# Changing an antibody Fv against a putative pre-16S rRNA nuclease

The target is a putative pre-16S rRNA nuclease from Candidatus Peregrinibacteria.

Target sequence: MRLLSLDVGGKRTGVAYYDDATDIVLPLDTITHPSDEMLIEHVRALCSERNIDRVIVGLPLLPSGKEGAQSRATRAVADRLQATGIDVLLLDERYTTEALDNPDAAAACTLLRTYIERKDRGRS

Starting Fv, numbered sequentially along each chain: VH: QVQLVQSGAEVKKPGASVKVSCKAFGYALKNLLVHWVRQAPGQGLEWVGWIYFDNGKTRYAQKFQGRVTMTRDTSISTAYMELSRLRSDDTAVYYCARLIFFGEPNKHSWGQGTMVTVSS VL: DIQMTQSPSSVSASVGDRVTIACQASQYIGTLLNWYQQRPGKAPQLLIYKASTLQSGVPSRFSGSGSGTDFTLTINSLQPEDFATYYCQQDDLTTTTFGGGTKLEIK

In silico complex, binder last:
């Protein structure tokens, strides 16, 4: 099972990859996108190129746990991705920014690790 | 901007072992995948294996299976490659490298290399 | 295990020439191929990733093409600094294999 995660921002989206054959999480290219259409096109290409089974999209909730404008914008991207035939899951996730050259990818890696850990605990 | 700095050159006899270190400078990199690649004098690049810093998971090229051990110490951001039962054809420069980039083009990095000479 | 076959193993050329270097994968790898340049005594440096995308700072005289199993690196109008050894590398994120290298020598 191959997974992709997205930390969606206004103009930059962090990306991470997981393959259960190796059981490691790898940061990928930051997607720079002037529009949601460009983001969706890039994600579609990446999913085809890397044979991705599921895309995990981080949902940026307010500190209260409620949705704001950023959360609603992220949902719109996820809905458009799902409309193209991609299996998309939204994850309410807090993450720690690592000291990396690519902070967007660090957040995407944390999101993907959280998803995997929760899935594994649910199985045991 | 991960910088990789390796331990110094080593001279070994056949049958001995060598352990090369690779210290990562810059950011603490939970997601760091450190590759080891060697190059015999006048020869091409040969992948030895990788170690994943987060959990210490490894993969070795089949040629080195059983002779190579990779470890890491996350407290000092250092990866190690140990090669045992050395032969004269193990004489090479050994590089550590960050080879998996789907990122910004300027984010790959190679260590400076460690010359290992195996001679009787 | 994926095998990467480069050809030629060496080529002799003059400044201003066009050179093409081939790389063949033993299995389908899509566009997941990188090209490196290595100057004597130095670590390799990334030139091209994803078969055709130039690394930042790489001159436009370098280009890469191909997909699937067959790939080429092309250098148009060779410059003195281009005489080096070139490697293709399969980029399967977790497993990697280098081609045998192509040494580009001044004629």
């Amino acid at each position: 099972m191959r997974l992709l995660s997205l930390d969606v921002g206004g103009k930059r989206t962090g990306v991470a990859y997981y393959d259960d054959a190796t059981d490691i999480v790898l940061p990928l290219d930051t997607i720079t996108h002037p529009s949601d259409e460009m983001l969706i096109e890039h994600v579609r290409a990446l999913c085809s190129e890397r044979n991705i089974d599921r895309v995990i999209v981080g949902l940026p909730l307010l500190p209260s746990g409620k949705e704001g404008a950023q959360s609603r914008a992220t949902r719109a991207v996820a809905d458009r991705l799902q409309a193209t035939g991609i299996d998309v899951l939204l994850l309410d996730e807090r993450y720690t920014t690592e000291a990396l050259d690519n902070p967007d990818a660090a957040a995407a890696c944390t999101l993907l690790r959280t998803y995997i850990e929760r899935k594994d605990r649910g199985r045991s | 901007q991960v910088q990789l700095v390796q331990s110094g050159a080593e001279v070994k006899k056949p049958g001995a072992s060598v352990k090369v270190s690779c210290k990562a400078f810059g950011y603490a990199l939970k997601n760091l995948l450190v590759h080891w690649v060697r190059q015999a004098p006048g020869q091409g690049l040969e992948w030895v294996g990788w170690i994943y810093f987060d959990n210490g998971k490894t993969r070795y090229a089949q040629k080195f299976q059983g002779r190579v051990t990779m470890t890491r110490d996350t407290s000092i951001s250092t990866a190690y490659m140990e090669l045992s039962r050395l032969r004269s054809d193990d004489t090479a420069v050994y590089y550590c490298a960050r080879l998996i980039f789907f990122g910004e083009p300027n984010k790959h990095s190679w260590g400076q290399g460690t010359m290992v000479t195996v001679s009787s | 295990d994926i095998q990467m076959t480069q050809s030629p193993s060496s080529v002799s050329a003059s400044v201003g020439d066009r050179v093409t270097i081939a790389c063949q994968a033993s299995q389908y790898i899509g566009t997941l191929l990188n090209w490196y340049q290595q100057r004597p005594g130095k670590a390799p440096q990334l030139l091209i990733y994803k078969a055709s995308t130039l690394q930042s700072g790489v001159p436009s005289r370098f280009s890469g093409s191909g997909s699937g199993t067959d790939f080429t690196l092309t250098i148009n109008s060779l410059q003195p600094e281009d005489f080096a050894t070139y490697y293709c590398q399969q980029d399967d994120l977790t497993t990697t294999t280098f081609g045998g290298g192509t040494k580009l020598e001044i004629k």

All structures and shifts in binding described here come from computation, not measurement.

## Design 1

What does H:L29Y/H:N31R/H:Y52L/L:L32V do to the starting design, with H: marking the heavy chain, L: the light chain, and target residues left unprefixed?

It ranks far lower, so the start remains the running best. Before the change, H:N31 in CDR-H1 hydrogen-bonds to E98 and R113, while H:Y52 in CDR-H2 rests on I24 and bonds to R113 and the V25 backbone. Leucine cannot make those side-chain bonds, and arginine at H:31 may repel R113. Both explanations are inferences, since the variant cannot be placed reliably on the target.

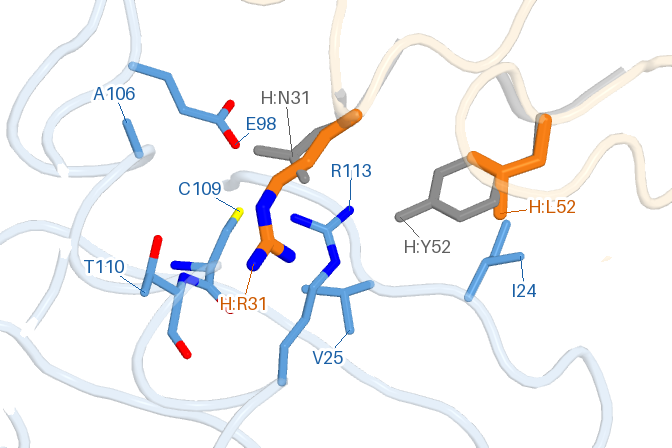
H:N31R and H:Y52L are overlaid on the earlier complex near I24, V25 and R113, with old side chains gray, new ones orange and target residues blue. The close-ups each come from a single predicted structure, whose polar contacts are dashed; the discussion ignores those that don't recur across predictions.

## Design 2

How does H:Y27W/H:L33Y/H:Y52H/L:T31H fare?

Predicted binding is much weaker, with no dependable model of the complex. H:Y27 and L:T31 only graze the target, whereas H:L33 in CDR-H1 lies against I24 and L26. Tyrosine may crowd that hydrophobic patch, and histidine at H:52 may be too short to reach the V25 backbone.

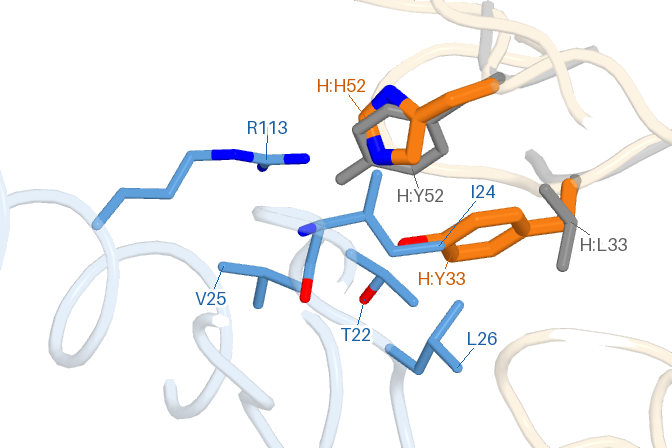
H:Y52H and H:L33Y are superimposed on the earlier complex beside I24, V25 and L26.

## Design 3

What follows from H:Y27G/H:L33D/H:G103A?

The design scores far below the running best, and its placement is uncertain. Aspartate at H:33 would press a charge against nonpolar I24 and L26, which is usually costly. H:G103 in CDR-H3 merely brushes L28 and D29, though the loop may depend on glycine's flexibility.

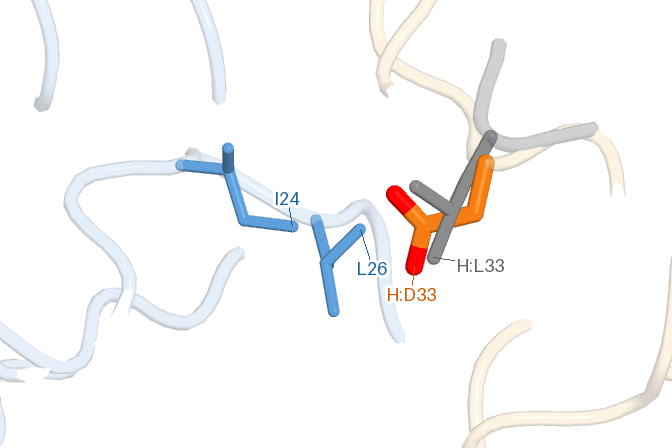
H:L33D is set into the earlier complex next to I24 and L26.

## Design 4

Where does H:W50F/H:G103R/H:E104K rank?

It ranks far lower. H:W50 in CDR-H2 covers I24, and a smaller ring may cover it less well. The new positive charges in CDR-H3 might seem suited to nearby D29, but no trustworthy arrangement emerges to show such a pairing.

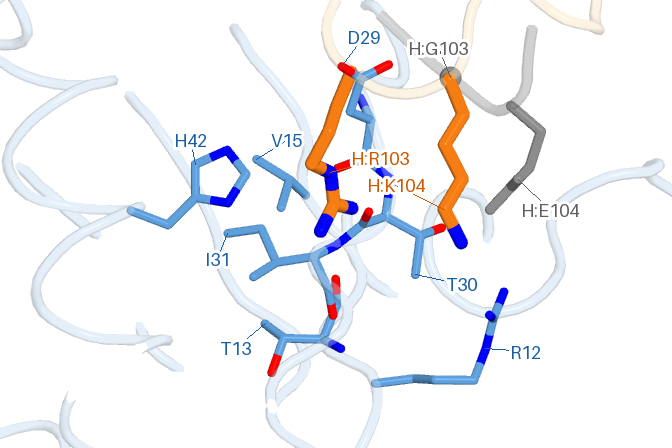
H:G103R and H:E104K are overlaid on the earlier complex near R12, D29 and I31.

## Design 5

What is the effect of H:L33W/H:Y52W/H:G103K?

Predicted affinity decreases sharply, and the new contacts are unresolved. H:L33 and H:Y52 both lean on I24, so tryptophans at these positions may compete for room. Tryptophan also lacks the hydroxyl that tyrosine can offer the V25 backbone.

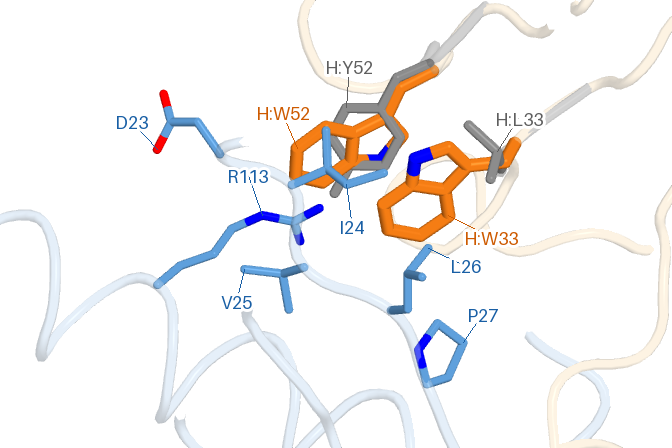
H:Y52W and H:L33W are laid over the earlier complex around I24, V25 and L26.

## Design 6

How does H:E104S/H:N106S/L:G30N compare with the start?

It scores above it and becomes the running best. In CDR-H3, H:E104 only skims D29, another acid, whereas H:S104 sits against it and hydrogen-bonds to its backbone. H:S106 bonds to D29 through both side chain and backbone, where asparagine has no lasting contact. L:N30 in CDR-L1 begins to brush S48 and E49. Small, neutral polar residues plausibly let CDR-H3 settle around D29, though the changes are not tested separately.

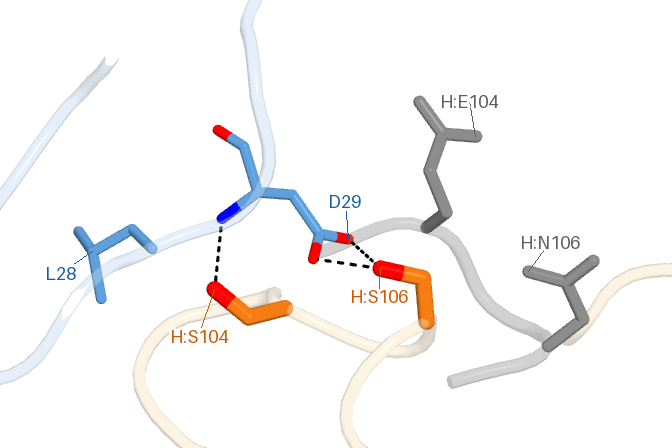
H:E104S and H:N106S appear beside L28 and D29, with the old binder overlaid on the new complex.

## Design 7

What happens when H:K30W/H:Y52L/H:S106K/L:L32E is applied to design 6?

The set is computed to be strongly unfavorable. Some contacts look attractive: H:W30 removes a positive charge near R113 and meets P27 and A106, while L:E32 forms salt bridges with R2 and R50. However, H:L52 keeps only the I24 contact, losing the bonds to V25 and R113. H:K106 lets go of D29, and H:N31 loses its hold on C109 and R113. These losses probably outweigh the gains.

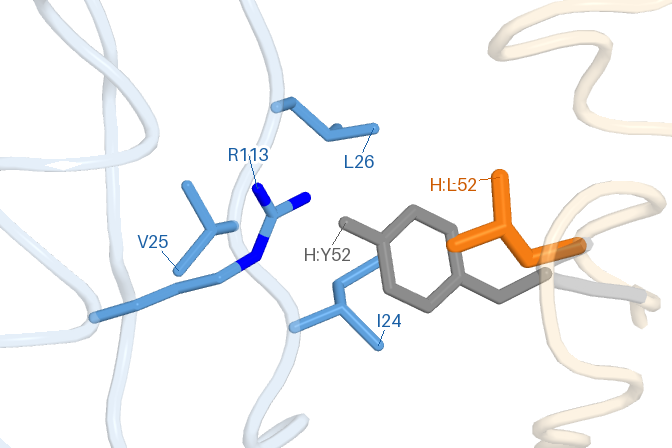
H:Y52L is shown with I24, V25, L26 and R113.

## Design 8

Which way does H:N31L/H:S104E/L:D91Q/L:D92W move the prediction?

Predicted binding is weaker than for design 6. H:L31 still touches P27 and C109 and adds L100, but cannot hydrogen-bond to R113. H:E104 returns a negative charge to the vicinity of D29. In CDR-L3, L:Q91 gives up the salt bridge to R50. A new backbone bond from L:W92 to R50 and a salt bridge from H:K57 to D23 apparently do not compensate.

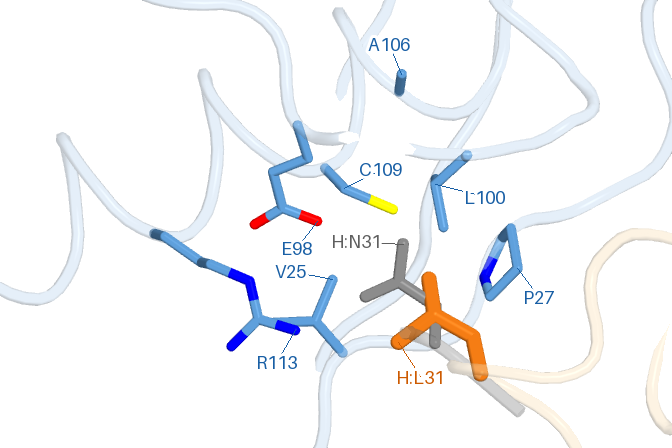
H:N31L is shown among P27, L100, C109 and R113.

## Design 9

What comes of H:W50T/H:D54W/H:F102W/L:L32W?

It scores far below design 6 and yields no reliable complex. In the running best, H:F102 of CDR-H3 nestles among Y17, L28, L46, E49 and R50, where tryptophan may be too large. Threonine at H:50 would probably forfeit much of the contact with T22 and I24. The H:D54 salt bridge to R113 also goes, at unknown cost.

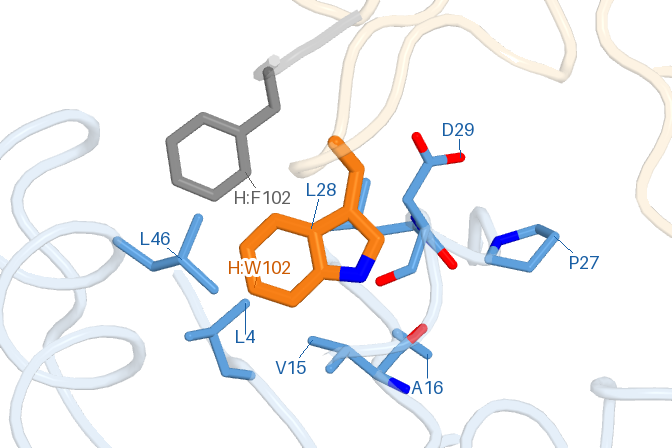
H:F102W is superimposed on the earlier complex near L4, L28 and L46.

## Design 10

How does H:L33E/H:D54Y/H:F102Y/H:S106R rank?

It ranks much lower, and only the old contacts offer guidance because its position is uncertain. Glutamate would bring charge to I24 and L26, and tyrosine would add a hydroxyl to the largely nonpolar surroundings of H:F102. Arginine may be too long to reproduce serine's bonds to D29.

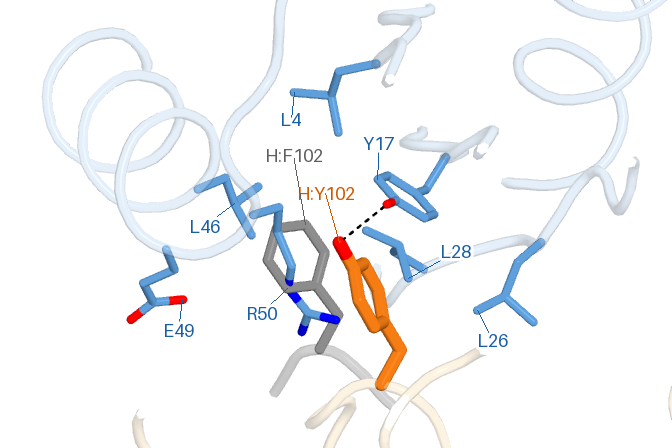
H:F102Y is shown with Y17, L28, L46 and R50.

## Design 11

What does H:Y52D/H:F102D do?

Predicted affinity decreases greatly, with no credible placement on the target. The original rings cover hydrophobic surface, H:Y52 at I24 and L26 and H:F102 at Y17, L28 and L46. Short, charged aspartates would probably leave gaps and be costly to strip of water.

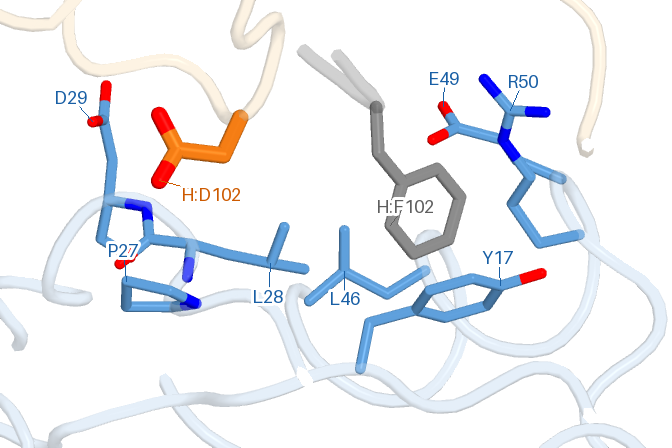
H:F102D is overlaid on the earlier complex among Y17, L28, L46 and R50.

## Design 12

How does H:N31Y/H:D54V/H:I100P/L:T94V fare?

Predicted binding is stronger, making this the running best. H:Y31 retains the P27 and C109 contacts and the hydrogen bond to R113, and now also lies against that arginine. H:Y52 gains contact with V25 but loses its R113 bond, and H:V54 drops the salt bridge to R113, so neither lost interaction seems essential. H:P100 stays clear of the target and L:V94 remains peripheral. The larger ring at H:31 is a plausible contributor, but is not isolated.

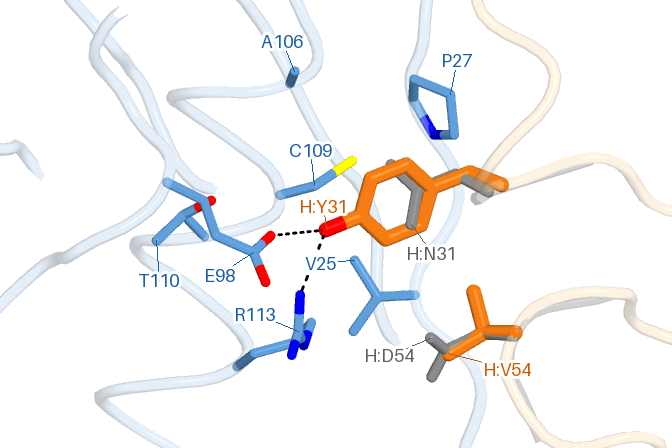
H:N31Y and H:D54V are shown near P27, C109 and R113.

## Design 13

What is the effect of H:P105Y/L:T95S on design 12?

The pair is computed to be favorable and is carried into the running best. H:P105 hardly reaches D29, whereas H:Y105 hydrogen-bonds to it through the backbone. Proline has no backbone NH, so the benefit may come from removing proline more than from adding an aromatic ring. L:S95 has no persistent target contact, though an indirect effect is possible. The gain comes despite some lost packing elsewhere and L:D92 now lying near the like-charged D19.

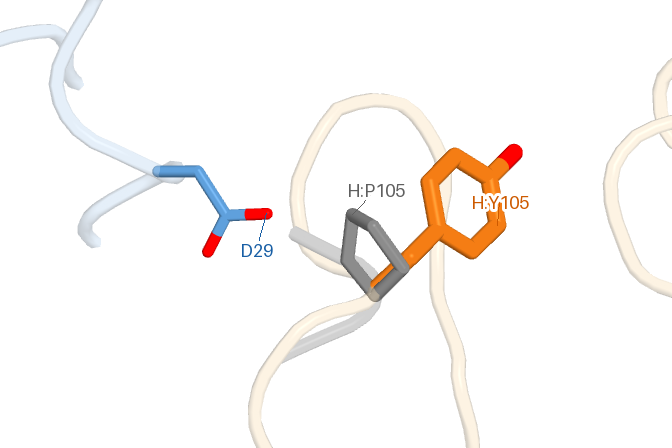
H:P105Y is shown beside D29.

## Design 14

Where does H:Y31R/H:Y52N/L:D91I stand against design 13?

It scores far below it, and its contacts cannot be modelled with confidence. The changes remove the tyrosines that cover I24 through P27, along with the acid that pairs with R50. As in design 1, arginine at H:31 may also be repelled by R113.

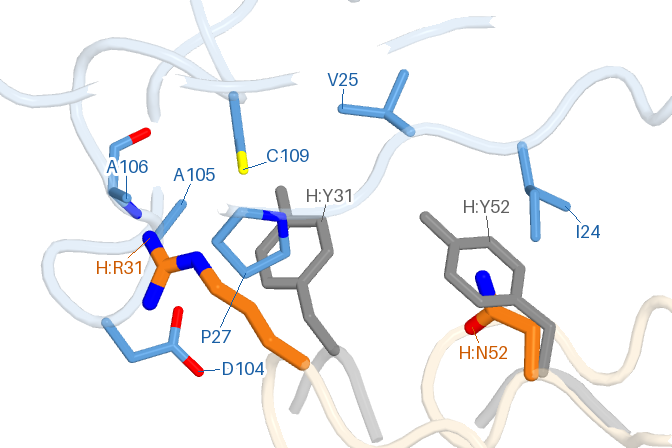
H:Y31R and H:Y52N are laid over the earlier complex near I24, V25, P27 and C109.

## Design 15

What follows from H:L33I/H:Y52R?

Predicted binding is far weaker, with no settled arrangement. Arginine is probably a poor substitute for a ring lying across I24, V25 and L26. Isoleucine looks milder, but it branches nearer the backbone than leucine and may also disturb the fit against I24 and L26.

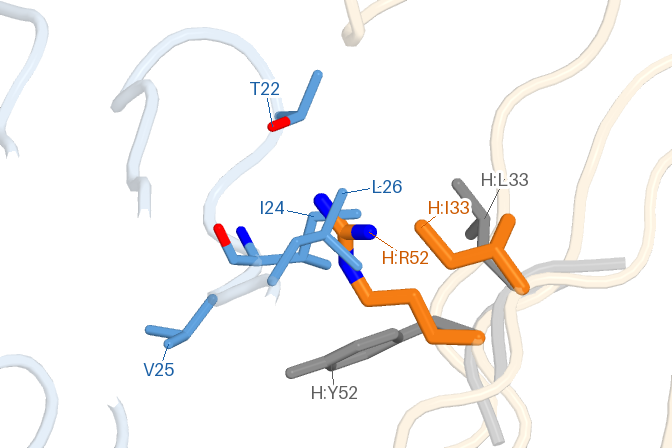
H:Y52R and H:L33I are superimposed on the earlier complex beside I24, V25 and L26.

## Design 16

How does H:S104K/L:L32K compare with the running best?

It ranks far lower. L:L32 in CDR-L1 rests on E49 and R50, while lysine keeps only R50, a residue of like charge. H:K104 loses serine's contact with L28 and scarcely meets D29. H:F102 also loses touch with E49 and I52, and the backbone bond between H:G103 and D29 disappears, suggesting that CDR-H3 is partly unseated.

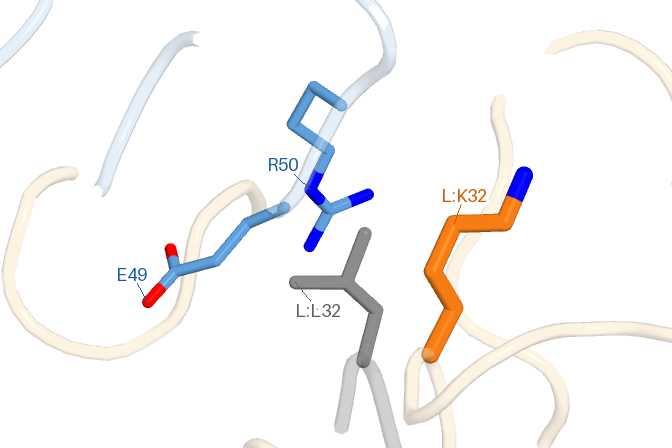
L:L32K is shown with E49 and R50.

## What does this target want from a binder?

Design 13 is the overall best and scores far above the start. It carries H:N31Y/H:D54V/H:I100P/H:E104S/H:P105Y/H:N106S/L:G30N/L:T94V/L:T95S.

Its sequence is: VH: QVQLVQSGAEVKKPGASVKVSCKAFGYALKYLLVHWVRQAPGQGLEWVGWIYFVNGKTRYAQKFQGRVTMTRDTSISTAYMELSRLRSDDTAVYYCARLPFFGSYSKHSWGQGTMVTVSS VL: DIQMTQSPSSVSASVGDRVTIACQASQYINTLLNWYQQRPGKAPQLLIYKASTLQSGVPSRFSGSGSGTDFTLTINSLQPEDFATYYCQQDDLVSTTFGGGTKLEIK

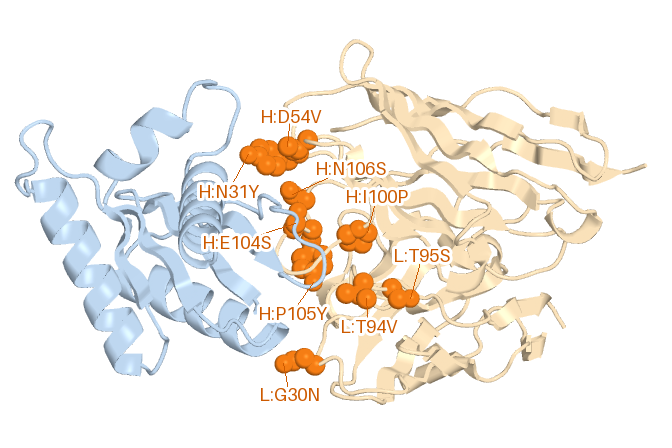
The whole final complex shows the target in pale blue, the binder in pale orange and side chains that differ from the start as orange spheres.

The predictions favor hydrophobic and aromatic cover for the target's I24 to L28 stretch, supplied by H:Y31, H:L33, H:W50, H:Y52 and H:F101, with H:F102 fitting among Y17, L28, L46 and I52. Tyrosine appears to suit H:31 and H:52 because it combines packing with a hydrogen bond, to R113 and the V25 backbone respectively.

Around D29, they favor small neutral residues and an available backbone: H:G103, H:S104, H:S106, and tyrosine in place of proline at H:105. The light chain meets S48 to R50 through a hydrogen bond from L:N30 and nonpolar contact from L:L32. The modelled salt bridges join L:D91 to R50, L:K50 to E49 and H:K57 to D23.

The predictions argue against charges on the hydrophobic stretch, long basic residues around D29, and replacing H:L33, H:W50, H:Y52, H:F102 or L:L32. Because every design combines changes, these preferences are inferred from patterns across designs.